Substitutions in an antibody Fv against a Herbidospora nuclear transport factor 2 family protein

The target was a nuclear transport factor 2 family protein from Herbidospora.

Target sequence: MDFIELTERAWKANREGDASFYDAYLTDDPVAISPWGVETDRAAILRTFAENENPYTRTDQSEHRVVRLSDTSVVHTARVEIDSERGTMVVHATTTMVLDSSGAWRAAVFQITPVA

Starting Fv, numbered sequentially along each chain: VH: EVQLLESGGGLVQPGGSLRLSCAASGFTRSYTILSWVRQAPGKGLEWVSSIIDRGDETYYADSVKGRFTISRDNSKNTLYLQMNSLRAEDTAVYYCARFKFPVFQPFFVEFVWGQGTTVTVSS VL: QAVLTQPASLSASPGASASLTCTLRSGISVGGNEIYWYQQKPGSPPQYLLRYKSELNKQQGSGVPSRFSGSKDASANAGILLISGLQSEDEADYYCMILQIPIWVFGGGTKLTVL

Computed backbone of the complex, before any changes:
């Protein structure tokens, strides 16, 4: 599995508001964490992508790391430069992924920490 | 787009009570912080109280703690502020405000304010 | 002492720039905080203008012209709202705020007069 390519597809889907990608990619009980709080409402997450009111125009990853926890669990980290028409943010993003029974890797936890 | 509409303001005697309401239109169930912010005549903005949308975690300014209670009714998308033991210093326009932070699009935080409802505490 | 200090008033000419300051109390670093800015006109609720933490972490509010921008002066421990190309409609009260989530901490506000 190329986890770097998988996260590139996820960021592309984010920019495009592809809620169908995220419906397949997120586990049933996802956790998303930012400096403002924790989001666990799966339907709210999917609705944010579907509405895509403030699309990102650029999401450039660098400094990739893949940490294998087991045969069925990995953590990916990267620095991500994010632009949109109304602002910018550079973050360290962490995605915890698990292998489901169908053989698909799915995102269970997503967290961002802004670069100071 | 979400709109917030406050009601329940009015004239009340010192020591009296009022309940303010804030109805949200177009509300979506996302992680948000709902707040009351007040402004006394000719004065600046003062945070009063917050409730975290997902839980029953409530927070109060020292000036109102023990007298005011923030609550919500999720079935009606309505935020409340129960104000007891009112004092002349509580005279203000009270704004309902919402801070929304969609995590997967994190830098698009949103602040939505209502138009305010006026509370006058006077004998 | 107040957490955030703003000058009570500021005057500037049409077409000029105004630099509105928001000084954090000693012990609270401007570098560690996102500074939020609001505009309030008489009889209206506050309107969100922008937030600024750094050039790598900033956001313009919806519909807010680019002539409004944020920055920081680390030596003064202050957030700054710059308004360039001042217009008469920019005459308003301006508030800075920091979030100590879920607590909102406001400055006292600056009345900007455009003469």
């Amino acid at each position: 599995m190329d986890f770097i390519e998988l996260t590139e597809r996820a960021w592309k889907a984010n920019r495009e508001g592809d809620a169908s990608f995220y419906d397949a990619y997120l586990t049933d009980d996802p956790v998303a964490i930012s400096p403002w709080g924790v989001e666990t409402d799966r339907a709210a997450i999917l609705r944010t992508f579907a509405e895509n009111e403030n699309p990102y125009t650029r999401t450039d990853q660098s400094e990739h790391r893949v940490v294998r926890l087991s045969d069925t669990s990995v953590v990916h980290t990267a620095r991500v430069e994010i632009d949109s028409e109304r602002g910018t943010m550079v973050v360290h993003a962490t995605t915890t992924m698990v292998l489901d029974s169908s053989g698909a890797w799915r995102a269970a936890v997503f967290q961002i920490t802004p670069v100071a | 787009e979400v709109q917030l509409l406050e009601s329940g303001g009015g004239l009340v005697q010192p020591g009296g009570s009022l309940r303010l309401s804030c109805a949200a239109s177009g509300f979506t169930r996302s992680y948000t912080i709902l707040s009351w912010v007040r402004q006394a005549p000719g004065k600046g903005l003062e945070w009063v109280s917050s409730i975290i949308d997902r839980g029953d975690e409530t927070y109060y300014a020292d000036s109102v703690k023990g007298r005011f209670t923030i609550s919500r009714d999720n079935s009606k998308n309505t935020l409340y502020l129960q104000m007891n033991s009112l004092r002349a210093e509580d005279t203000a326009v009270y704004y309902c405000a919402r801070f929304k932070f969609p995590v997967f699009q994190p830098f698009f935080v949103e602040f939505v304010w209502g138009q305010g409802t006026t509370v006058t505490v006077s004998s | 002492q107040a957490v955030l200090t703003q000058p009570a008033s500021l005057s500037a000419s049409p077409g000029a720039s105004a630099s509105l300051t928001c000084t954090l109390r000693s012990g609270i670093s401007v570098g560690g905080n996102e500074i939020y800015w609001y505009q309030q006109k008489p009889g209206s609720p506050p309107q969100y203008l922008l937030r600024y933490k750094s050039e790598l972490n900033k956001q313009q509010g919806s519909g807010v012209p680019s002539r409004f921008s944020g920055s920081k002066d680390a030596s003064a421990n202050a957030g700054i709202l710059l308004i360039s190309g001042l217009q008469s409609e920019d005459e308003a009260d301006y508030y800075c705020m920091i979030l100590q989530i879920p607590i909102w901490v406001f400055g006292g506000g600056t009345k900007l007069t455009v003469l």

All structures and binding outcomes here were predicted by computation, and none was measured.

1. The first candidate was VH V103I, in CDR-H3, where valine rested against target strand residues A32, I33 and E39. In the prediction, the variant looked like a worse binder than the starting design, which remained the incumbent. Isoleucine exchanged target I33 for G37, while VL Y36 and VL R51 lost hold of target W36. The extra methyl group probably fitted poorly against the strands and shifted the interface.

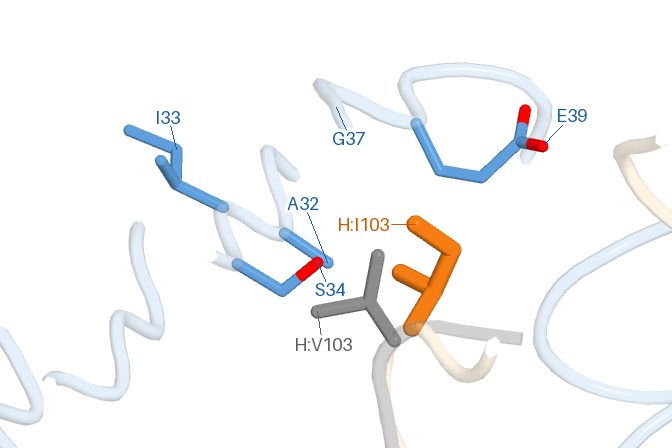
VH V103I, with the old side chain in gray, the new one in orange, and target A32, I33, S34, G37 and E39 in blue. The close-ups each come from a single predicted structure, whose polar contacts are dashed; the description keeps to bonds found in a majority of the models.

2. VL K53Y replaced a CDR-L2 lysine that had no stable target contact. With this substitution, the target was predicted to find the Fv a looser partner. Tyrosine reached target P114, but distant contacts rearranged, and VH R54 lost its hydrogen bond to target T40. The added packing may not have repaid that rearrangement.

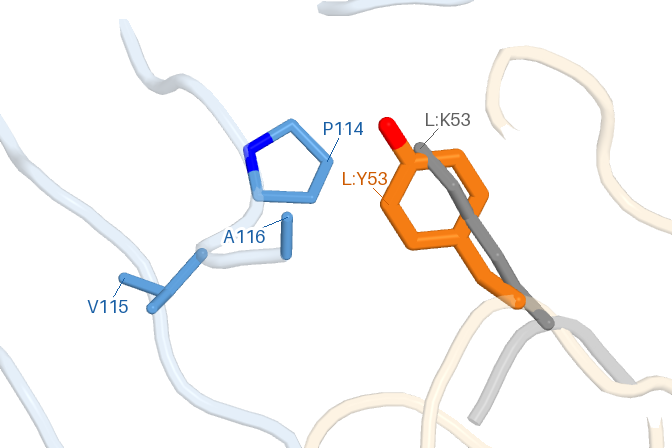
VL K53Y beside target P114, V115 and A116.

3. VH F104V shrank a CDR-H3 residue that lay against target A32, I45, F49 and F110 and hydrogen-bonded through its backbone to target N14 and Y56. Predicted binding held steady, and the incumbent stayed. Valine lost those bonds but touched target E39, I45, T48 and F49. A new salt bridge from VH K100 to target E53 and a backbone hydrogen bond from VH V103 to target S34 may have compensated.

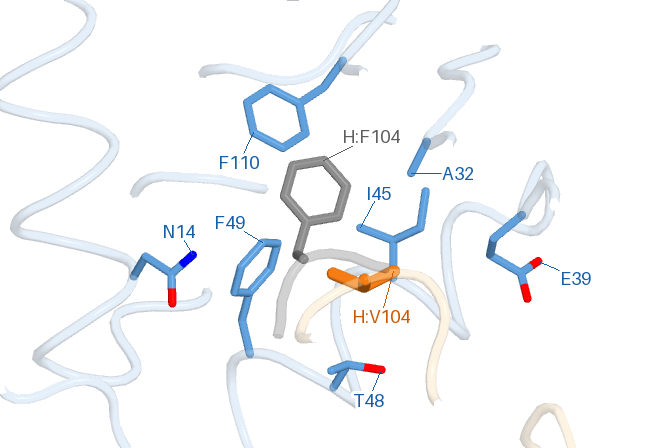
VH F104V among target N14, A32, E39, I45, T48, F49 and F110.

4. VH F104I put isoleucine in place of the same well-packed phenylalanine. The modelled variant looked like neither a better nor a worse binder than the incumbent and was set aside. Isoleucine met target helix residues I45, T48 and F49, and the same new bonds to target E53 and S34 appeared. An aromatic ring seemed dispensable here.

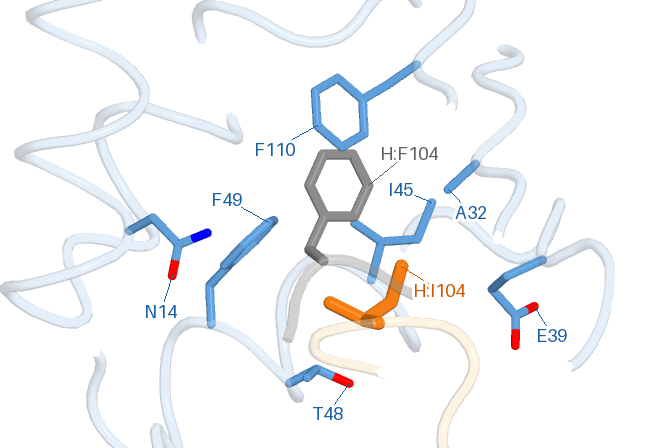
VH F104I among target N14, A32, E39, I45, T48, F49 and F110.

5. VH F101G/V103I removed a CDR-H3 ring lying on target W36 and G37 and enlarged the valine beside target A32, I33 and E39. The target was expected to bind this candidate more loosely than the incumbent. Glycine only grazed target W36, and isoleucine contacted target A32, V38 and E39. Uncovering the tryptophan may have hurt, although VH V103I had been unfavorable by itself.

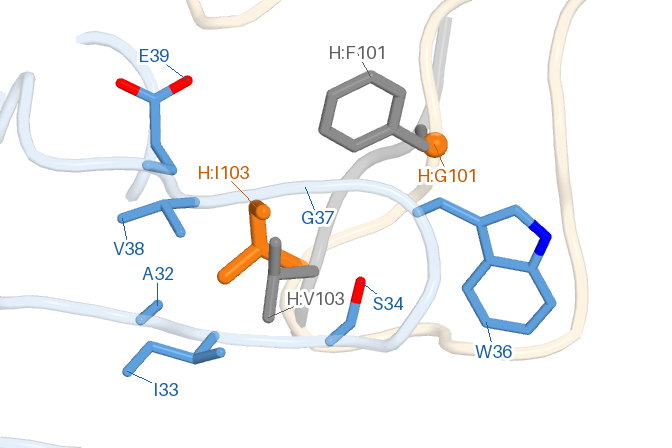
VH F101G/V103I with target A32, I33, S34, W36, G37, V38 and E39.

6. VH V103I/VL K53Y combined changes to the valine on target A32, I33 and E39 and to the unengaged lysine. Predicted binding deteriorated versus the incumbent. Isoleucine touched target A32, G37, V38 and E39, and tyrosine again found target P114, but VH F99 left target W36 and VH F107 left target I82. Neither substitution appeared to relieve the other's poor fit.

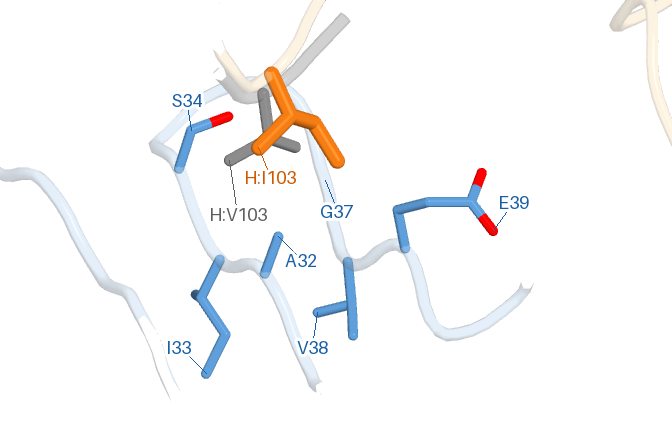
VH V103I against target A32, I33, S34, G37, V38 and E39.

7. VH R29K changed a CDR-H1 arginine that only brushed target D41, A44 and R47. The variant looked like the incumbent's equal in predicted binding and was not kept. Lysine made no lasting contact, suggesting that this peripheral position contributed little.

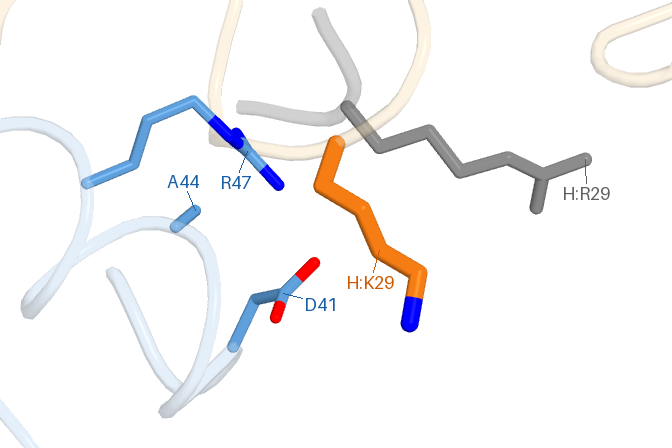
VH R29K near target D41, A44 and R47.

8. VL R51K/L56P altered a framework arginine on target W36 and a CDR-L2 leucine that both touched target V90 and paired with its backbone. With these built in, the target was predicted to find the Fv a far looser partner. The complex could not be modelled reliably, so new contacts were unknown. Proline lacks an amide hydrogen and restricts the backbone, so it may have broken the pairing, but neither substitution was tested alone.

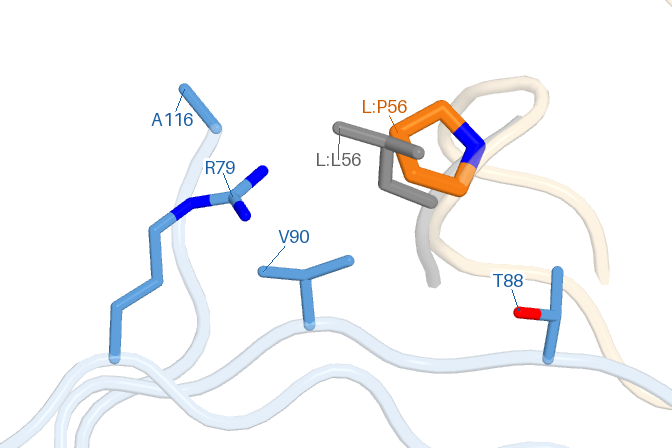
VL L56P with target R79, T88, V90 and A116.

9. VH P102S replaced a CDR-H3 proline in marginal contact with target T48. Predicted binding improved, and this candidate became the incumbent. Serine itself only skimmed target E39 and T48. However, VH V103 gained a backbone hydrogen bond to target E39 and contact with target F110, and VH Q105 bonded to target N14, while some contacts with target W36 and Y56 lapsed. Releasing the proline constraint probably let neighboring residues settle more favorably.

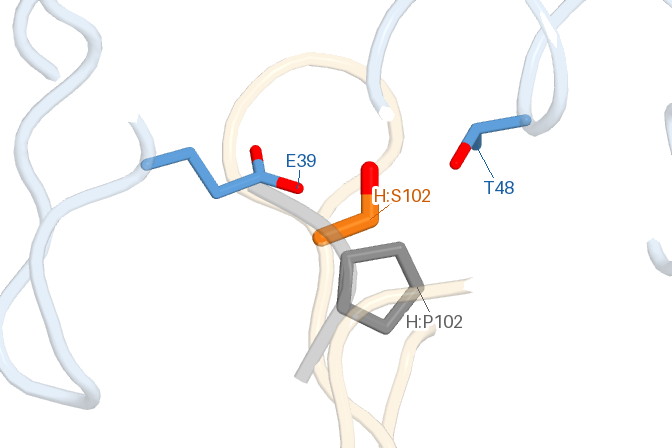
VH P102S near target E39 and T48.

10. VH V103I/F108L changed two CDR-H3 residues. The valine now touched target A32, I33, S34, E39 and F110, whereas the phenylalanine had no stable partner. The modelled variant looked like a far worse binder than the incumbent. Isoleucine lost target S34, F110 and the backbone bond to E39, while leucine reached target N54. Crowding at VH 103 would fit the earlier candidates, and VH E110 also came near the like-charged target E53.

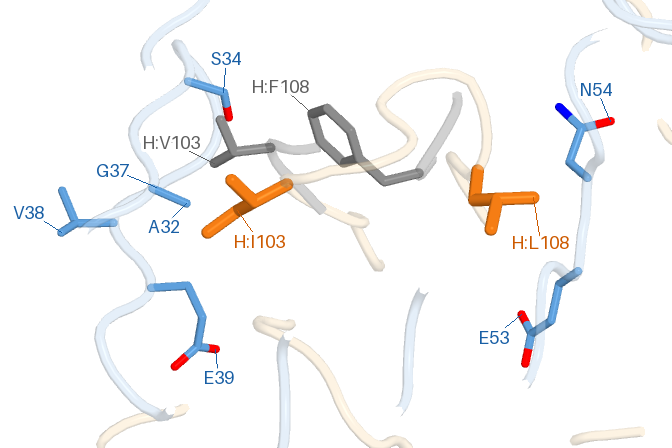
VH V103I/F108L with target A32, S34, G37, V38, E39, E53 and N54.

11. VH F107L/VL I101D changed a CDR-H3 phenylalanine spanning target Y56, I82, S84, G87, T88 and M89, and a CDR-L3 isoleucine on target W36. The target was predicted to find this Fv a tighter partner, and both substitutions joined the incumbent. Leucine kept a backbone hydrogen bond to target Y56 and all the packing except target S84 and M89. Aspartate made no stable contact, and VH Y31 picked up target T40. These contacts did not readily explain the gain, and neither substitution could be credited alone.

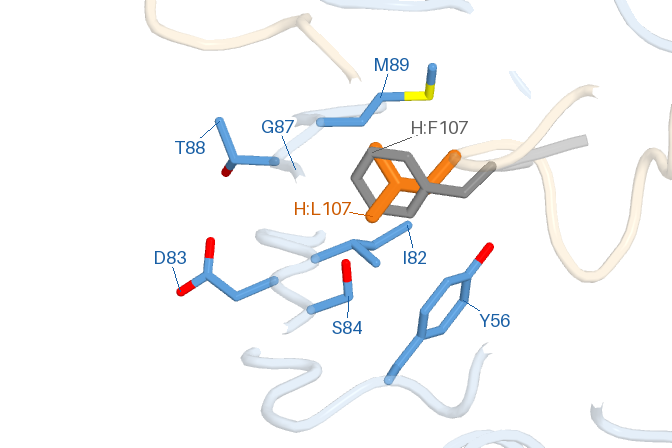
VH F107L among target Y56, I82, D83, S84, G87, T88 and M89.

12. VH F104W/VL R51E enlarged the ring now surrounded by target Y22, L26, A32, I45, F49 and F110, and reversed a charge that grazed target M89. Computed binding held level, leaving the incumbent in place. Tryptophan kept the other neighbors but lost target A32 and I45, and glutamate found no regular partner. The site around VH 104 seemed to accept hydrophobic residues of quite different sizes.

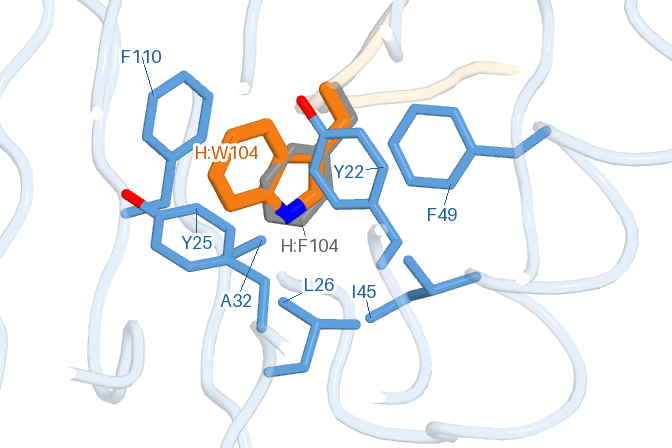
VH F104W among target Y22, Y25, L26, A32, I45, F49 and F110.

13. VH L107W/VL N57F replaced the leucine on target Y56, I82, G87 and T88 and a CDR-L2 asparagine on target M89. In the prediction, this variant looked like a much poorer binder than the incumbent. Tryptophan gained target M89 but lost I82, G87 and the backbone bond to Y56, while phenylalanine touched target W36, M89 and P114. Two bulky rings around target M89 may have displaced CDR-H3, though their effects were not separated.

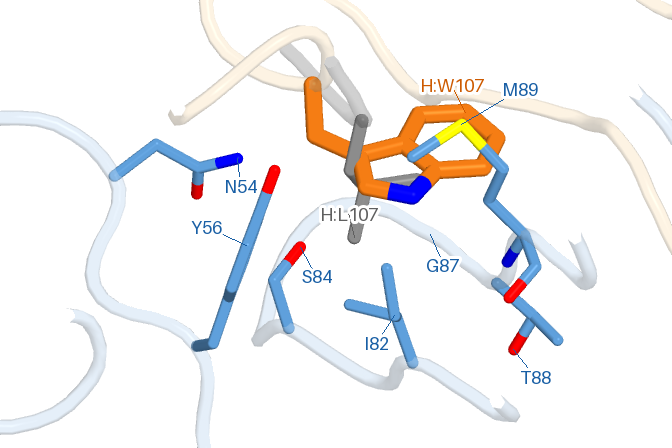
VH L107W with target N54, Y56, I82, S84, G87, T88 and M89.

14. VH F108L removed a ring that, in this incumbent, lay against target N54, Y56 and S84. The target was expected to find the Fv an unchanged partner, and the substitution was not retained. Leucine only brushed target T48, while VH Q105 gained a hydrogen bond to the backbone of target N14. The ring's packing seemed to matter little, pointing to VH V103I as the likelier liability in candidate 10, albeit in a different background.

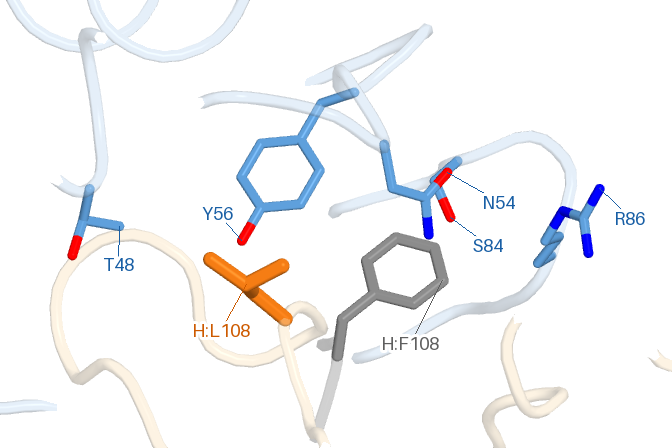
VH F108L near target T48, N54, Y56, S84 and R86.

15. VH F99M/F104V replaced two CDR-H3 phenylalanines, the first on target W36 and the second among target Y22, L26, A32, I45, F49 and F110. Predicted binding improved over the incumbent, and both were carried forward. Methionine stayed on target W36, and valine met target E39, I45, T48 and F49. VH K100 formed the salt bridge to target E53, while VH V103 gained the backbone bond to target S34 and contact with target W36. VH F104V alone had been neutral in the starting design, so the gain may have depended on the flexible methionine or on the substitutions adopted since.

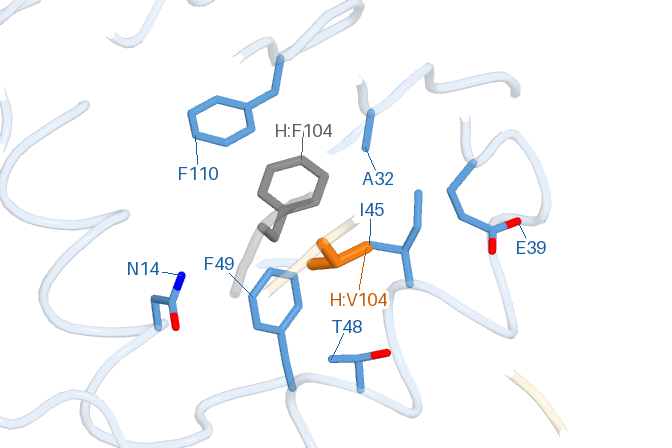
VH F104V with target N14, A32, E39, I45, T48, F49 and F110.

16. VH R29Y/V109F changed an arginine now near the like-charged target R47 and a CDR-H3 valine on target W36. The modelled variant looked no stronger or weaker than the incumbent, which stayed. Tyrosine leaned on target R47 and phenylalanine on target W36, but VH M99 lost that tryptophan and VH F108 lost target Y56 and S84. These losses may have offset any relief from charge repulsion.

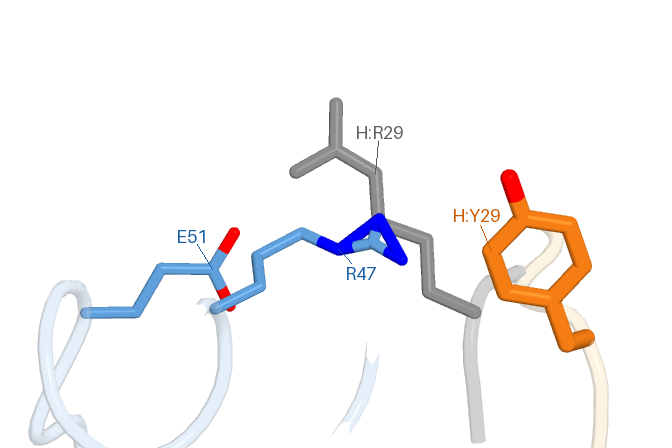
VH R29Y beside target R47 and E51.

17. VH F108W/VL S54N changed the phenylalanine on target N54, Y56, S84 and R86 and a CDR-L2 serine just within reach of target A116. The target was predicted to hold this candidate about as tightly as the incumbent, so it was not adopted. Tryptophan hydrogen-bonded to target S84 but left Y56, and asparagine bonded to the backbone of target A116. VL Q60 lost one bond to target R86, so the new polar contacts probably amounted to an even exchange.

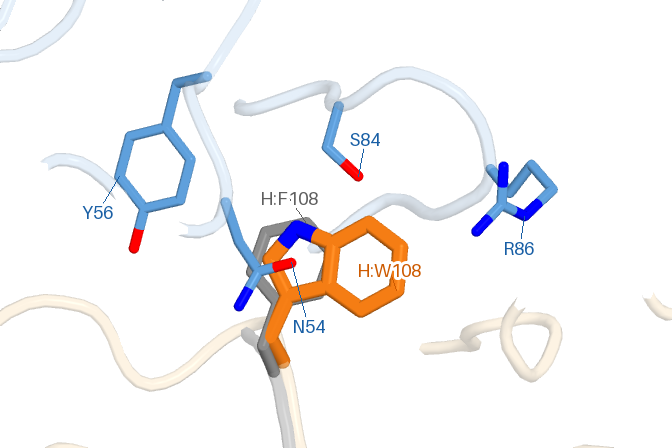
VH F108W beside target N54, Y56, S84 and R86.

The best design overall was candidate 15, carrying VH F99M/P102S/F104V/F107L and VL I101D. It was predicted to bind far better than the starting Fv, with a confidently modelled interface.

Final sequence: VH: EVQLLESGGGLVQPGGSLRLSCAASGFTRSYTILSWVRQAPGKGLEWVSSIIDRGDETYYADSVKGRFTISRDNSKNTLYLQMNSLRAEDTAVYYCARMKFSVVQPLFVEFVWGQGTTVTVSS VL: QAVLTQPASLSASPGASASLTCTLRSGISVGGNEIYWYQQKPGSPPQYLLRYKSELNKQQGSGVPSRFSGSKDASANAGILLISGLQSEDEADYYCMILQDPIWVFGGGTKLTVL

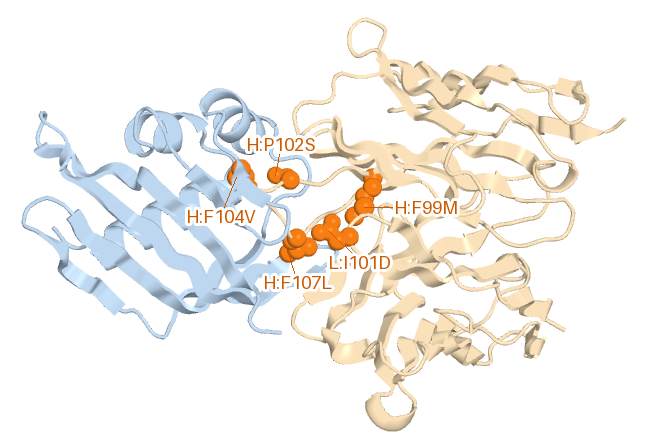
The whole final complex, with the target in pale blue, the Fv in pale orange and the side chains that differ from the start as orange spheres.

The predictions favored an interface carried by a largely hydrophobic CDR-H3. VH M99, F101, V103 and V109, together with VL L99, gathered around target W36. Valine was preferred at VH 103 against the target strands, next to serine rather than proline at VH 102. VH 104 tolerated several hydrophobic sizes, with valine sufficient against target I45, T48 and F49, and leucine at VH 107 suited the patch around target Y56 and I82. The changes at VH 99, 104 and 107 and VL 101 improved predicted binding only as members of pairs.

The favored design also held polar anchors from VH K100 to target E53 and from VH Q105 to target N14, along with backbone pairing of VL L56, K58 and Q60 with target V90, T88 and R86. Changes involving VH 29, 108 and 109 or VL 54 offered no predicted gain. The predictions argued against isoleucine at VH 103 and tyrosine at VL 53 and, on evidence from paired substitutions only, against glycine at VH 101, proline at VL 56, and tryptophan at VH 107 together with phenylalanine at VL 57.